The target is a nucleotide-binding protein of the universal stress protein A (UspA) family. Its site combines an exposed β-strand, the largely hydrophobic face of a nearby helix, and several acidic residues.

Target sequence: MTVLVAVADDEVSAGVVDVASKLGSCLDEELYVVHLTENEYANADERQVRDDLREQFEGKDVAFEVAIEHINRSGLRTSAAVGRQLADLADDVSINHVVIGHRSKSWLGKFTEGHTALVVADGVEVPVTVVPEDLDRSVL

Starting minibinder, 67 residues: EEFRVKVPPGNFLELIVKYLKKIRKKKRRAKVIFVLFSPKSSDIVRVKVRVKKSLKKIFEEILKLVR

All structures and binding effects here were computed, not measured. In the starting model, the binder's second strand paired with target Val128 and Val130, while its first helix lay against target Leu23, Cys26 and Leu27. Each mutant was made from the baseline, meaning the best design so far.

Carrying L20E and A30G, the binder was predicted to bind far more weakly than the baseline. Binder Leu20 had nestled against target Leu27, His97 and Pro127, and Ala30 had made a backbone hydrogen bond to target Glu125. The mutant could not be placed reliably. Burying a charge is a likely cause, though glycine may also have loosened the loop.

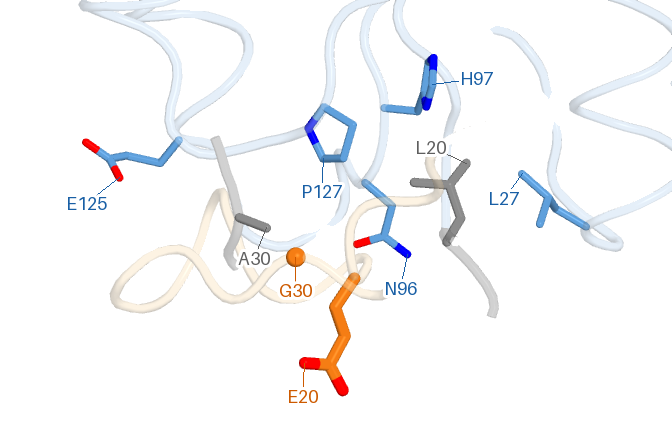
L20E and A30G overlaid on the earlier pose near target Leu27, His97, Glu125 and Pro127, with old side chains gray, new ones orange and target residues blue. Each close-up shows one of several predicted models, with close polar atoms joined by dashes; the text follows the consensus of the predictions, so the two can differ.

With F12D, L20I and F34I in place, the modelled binder underperformed the baseline. The original side chains had touched target Val139 and Leu140, the Leu27 patch, and Thr129, respectively. Again no dependable pose emerged, perhaps because several hydrophobic contacts changed at once.

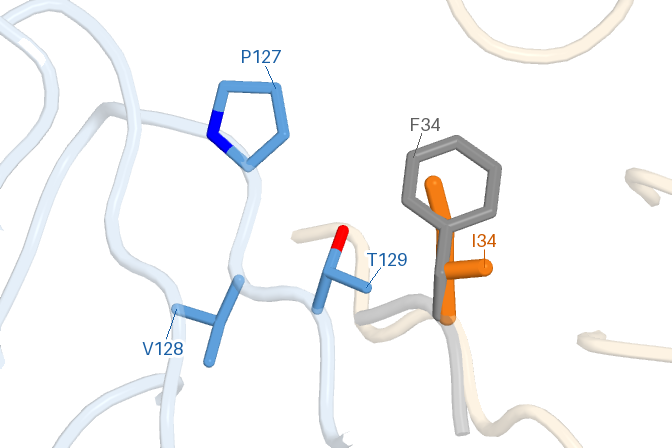
F34I beside target Pro127, Val128 and Thr129.

N11K with F37P stabilized the predicted complex and became the baseline. Lys11 only grazed target Val139. Binder Phe37 had skimmed target Pro132 and Leu135, whereas proline rested on Val139, and binder Pro39 now met target Asp134. Proline may have set this loop in a useful shape, but neither substitution was tested alone.

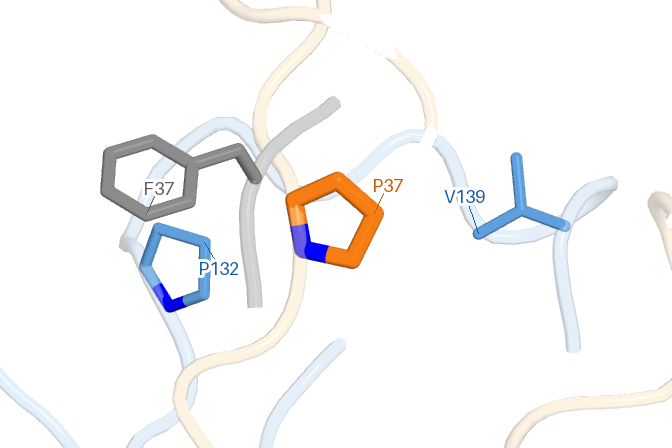
F37P with target Pro132 and Val139.

When P39K was applied, predicted binding stayed about the same, so proline was retained. This loop position exchanged packing against target Asp134 for a backbone hydrogen bond to it, apparently an even trade.

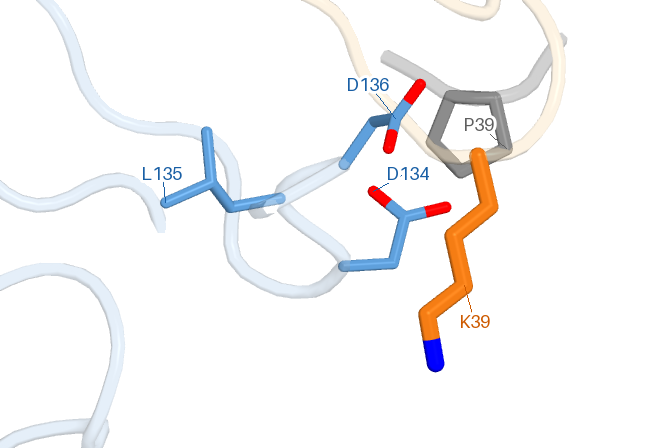
P39K near target Asp134, Leu135 and Asp136.

The next mutant combined K11P, F34M and S38R, and computed binding dropped. Pro11 stayed marginal, and Arg38 gained a salt bridge to target Asp134. Met34 kept the strand pairing, but binder Leu13 and Ile23 lost their packing on target Leu23 and Pro127. Those hydrophobic losses may have outweighed the new charge pair.

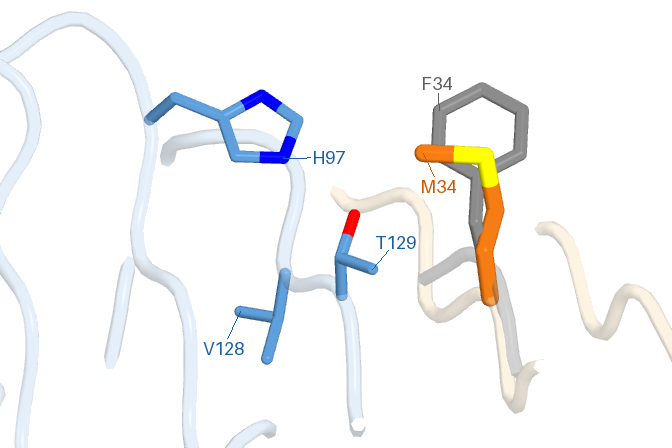
F34M near target His97, Val128 and Thr129.

Carrying F12D, K21E and K31Q, the binder roughly matched the baseline's predicted affinity and was set aside. Asp12 and Glu21 still lay against target Val139 and Leu27. Gln31 gave up lysine's salt bridge to target Glu125 but added a hydrogen bond to the target's Val124 backbone, which may have compensated.

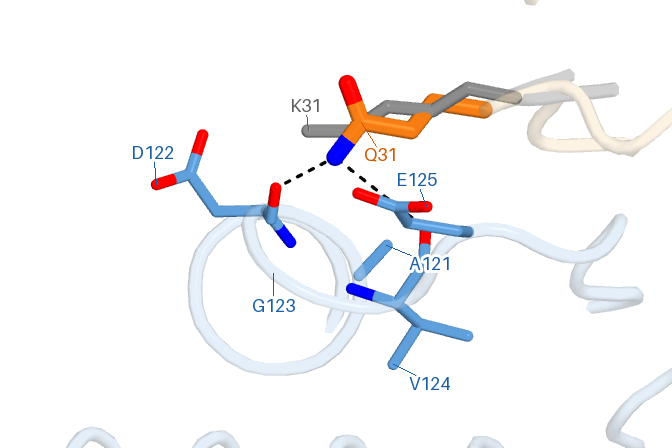
K31Q with target Asp122, Val124 and Glu125.

With G10A, R24S and P39K in place, the model scored about level with the baseline, which stood. Ala10 remained peripheral, and Lys39 repeated its backbone bond. Ser24 lost arginine's salt bridge to target Glu29, suggesting that this pair was dispensable here.

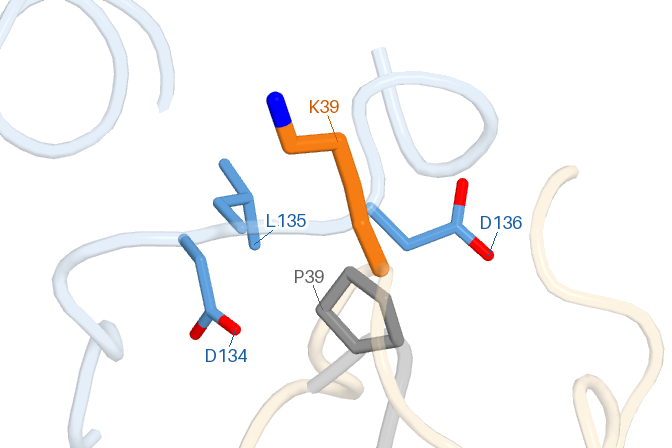
P39K alongside target Asp134, Leu135 and Asp136.

F12Q stabilized the modelled complex and was carried forward. At the start of the first helix, glutamine touched target Val139 as phenylalanine had. Binder Ser38 gained contact with target Asp134, while Leu13 left target Leu23. These shifts do not clearly explain the gain, but the aromatic ring was evidently unnecessary.

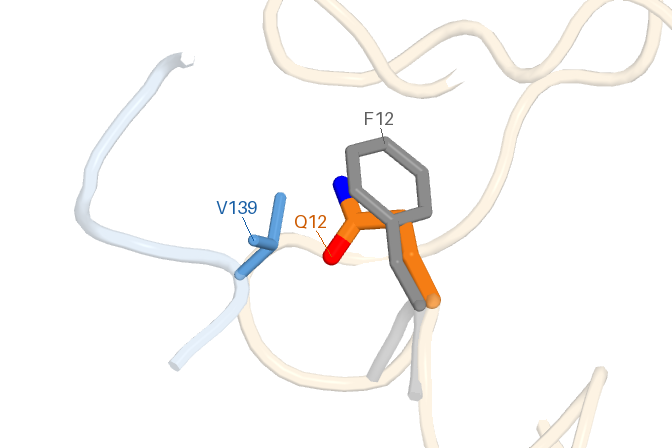
F12Q next to target Val139.

When Q12I, K31H and S42V were applied, expected binding hardly moved, and none was kept. Ile12 still met target Val139, His31 lost the salt bridge to target Glu125, and Val42 lost serine's hydrogen bond to target Asp136. New packing of binder Leu13 on target Leu23 and Leu140 may have offset this.

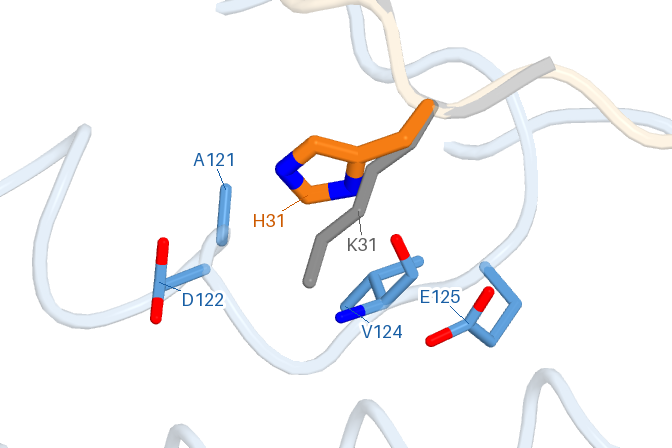
K31H near target Asp122, Val124 and Glu125.

G10E, Y19F and A30P were tried together, and predicted binding rose, giving a new baseline. Glu10 and Pro30 only brushed target Val139 and Pro127, and position 19 had no stable target contact either way. Binder Leu13, however, picked up target Val19 and Leu140. The benefit may have been indirect, for example through proline stiffening the loop before the pairing strand.

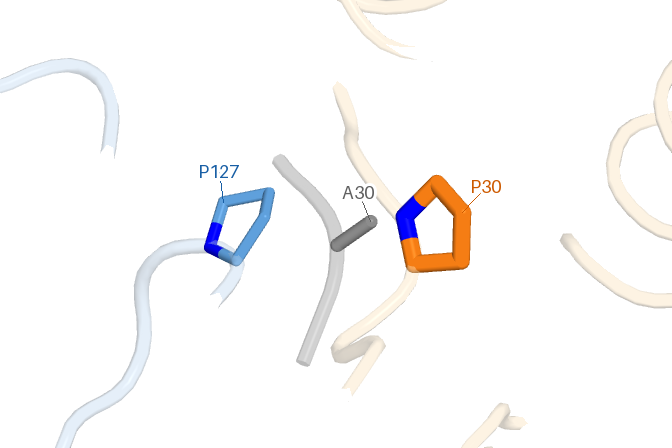
A30P beside target Pro127.

Carrying V17I, the binder was predicted to bind about as well as the baseline, so valine stayed. The longer helix side chain reached target Leu23 as well as Cys26, but binder Ile16 lost its hold on Leu23. Packing seems simply to have moved between neighbors.

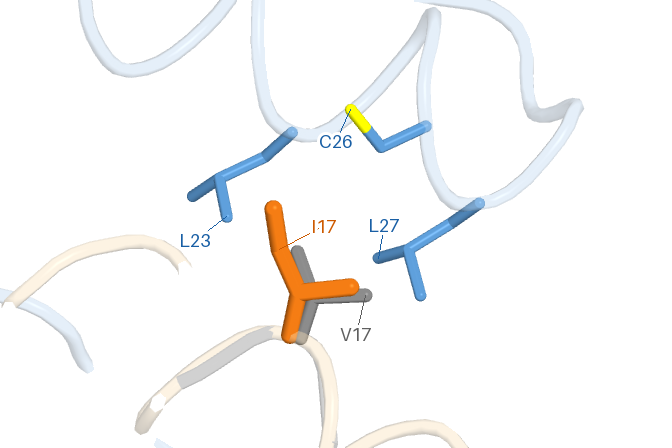
V17I with target Leu23, Cys26 and Leu27.

With V17I, L20M and V32N in place, the modelled binder outperformed the baseline and replaced it. Ile17 again reached target Leu23, and Met20 took over leucine's contacts with target Leu27, His97 and Pro127. Asn32 kept the backbone bond to target Val128 and added packing on Pro127. Since V17I alone had been neutral, the gain probably involved one or both of its partners.

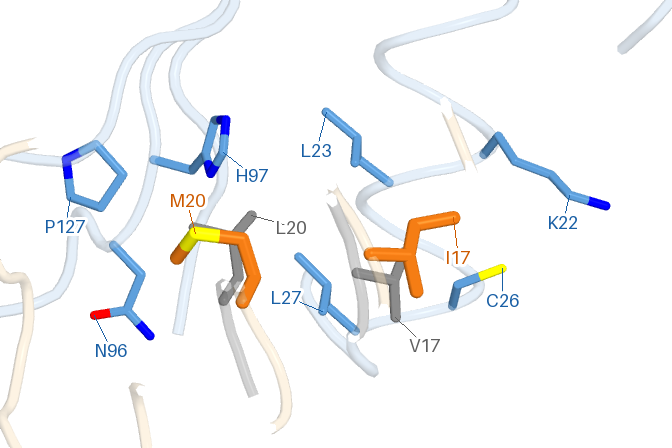
L20M and V17I facing target Leu23, Cys26, Leu27, His97 and Pro127.

L36F greatly destabilized the predicted complex. Binder Leu36, just past the pairing strand, had sat against target Thr129 and Leu135. Phenylalanine kept those contacts and the backbone bond to target Val130, and also reached Val19, Val131 and Pro132. Yet farther off, binder Arg24 and Arg29 lost packing on target Leu27 and Val93. The ring may have been too bulky and shifted the binder: touching more residues need not mean fitting better.

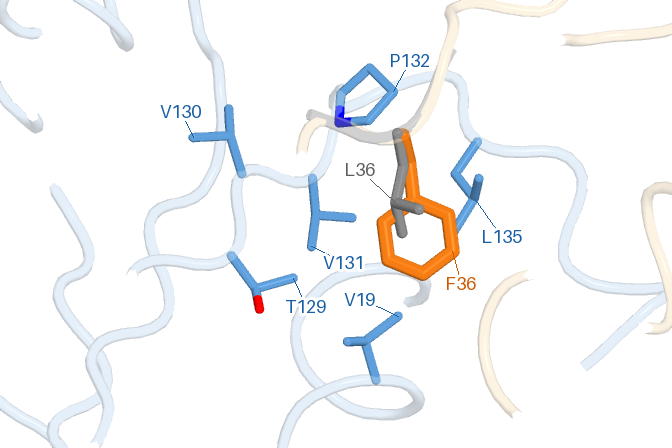
L36F among target Val19, Thr129, Val131, Pro132 and Leu135.

When L15F, N32V and L55T were applied, computed binding was essentially unchanged, and the baseline remained. Helix positions 15 and 55 made no lasting target contact before or after. Val32 engaged target Pro127 and Val128 just as asparagine had, suggesting that the amide was not essential.

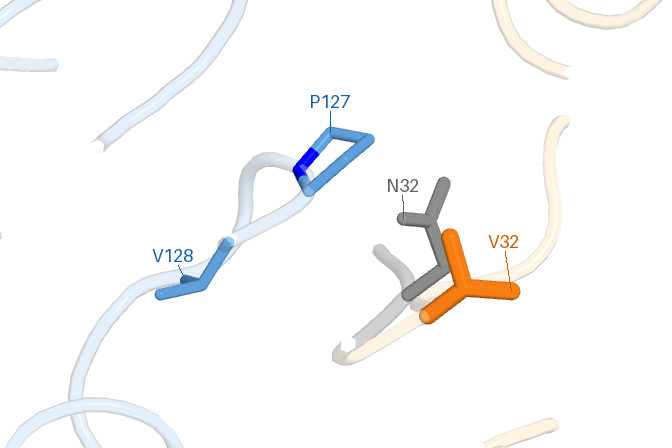
N32V beside target Pro127 and Val128.

M20L was tried alone, and predicted binding fell. Leucine touched the same target residues, Leu27, His97 and Pro127, but binder Arg29 lost packing on target Val93 and Lys31 lost its salt bridge to target Glu125. This reversion isolates a benefit of methionine in this background. Its longer, flexible side chain may seat the helix and adjoining loop better.

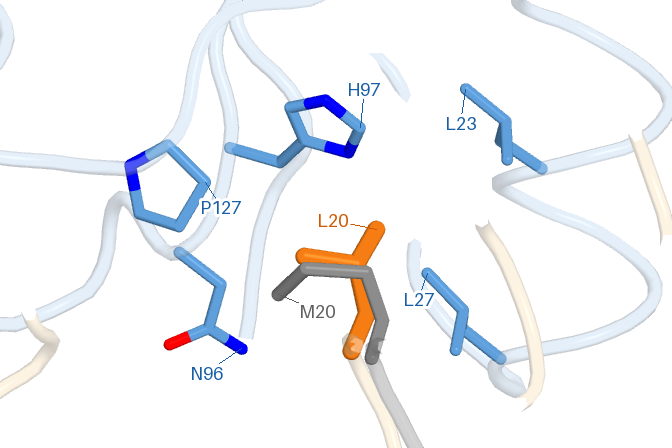
M20L facing target Leu27, His97 and Pro127.

Carrying I16V, M20L and N32V, the binder formed a weaker predicted interaction than the baseline. Position 16 stayed in only light contact with target Leu23 and Thr129, and positions 20 and 32 kept their partners. The losses at binder Arg29 and Lys31 recurred, so removing methionine could account for the result.

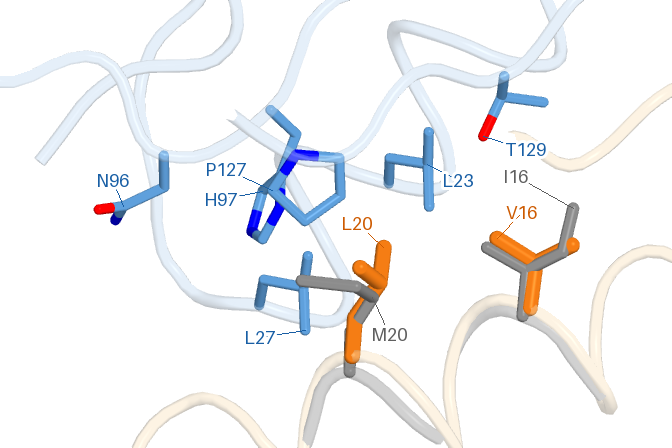
M20L and I16V near target Leu23, Leu27, His97, Pro127 and Thr129.

The best design was therefore the baseline established by V17I, L20M and V32N, which also carried G10E, N11K, F12Q, Y19F, A30P and F37P. It was predicted to bind far better than the start, with a confidently modelled interface.

Final sequence: EEFRVKVPPEKQLELIIKFMKKIRKKKRRPKNIFVLPSPKSSDIVRVKVRVKKSLKKIFEEILKLVR

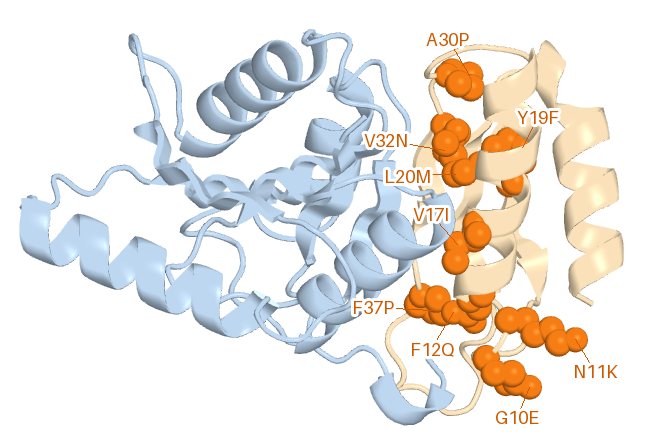
The final complex, with the target pale blue, the binder pale orange and side chains that differ from the start as orange spheres.

For this target, the predictions favor a binder whose positions 32, 34 and 36 pair through the backbone with target Val128 and Val130. Position 32 accepted valine or asparagine. Phe34 is the safer choice, although its replacements were only tested alongside other substitutions, and position 36 strongly preferred leucine to phenylalanine.

On the binder's helix, the models favor hydrophobic side chains at 13, 17 and 20, especially methionine at 20 against target Leu27, His97 and Pro127. Glutamine beat phenylalanine at 12, and prolines at 30 and 37 each arrived in an improved mutant. Around this core, binder Arg29 bonded to the target backbone, Lys31 and Arg50 met target Glu125 and Asp122, and Ser38 met target Asp134. The predictions argue against extra bulk at 36, probably against a charge at 20, and against giving up hydrophobic packing for another salt bridge.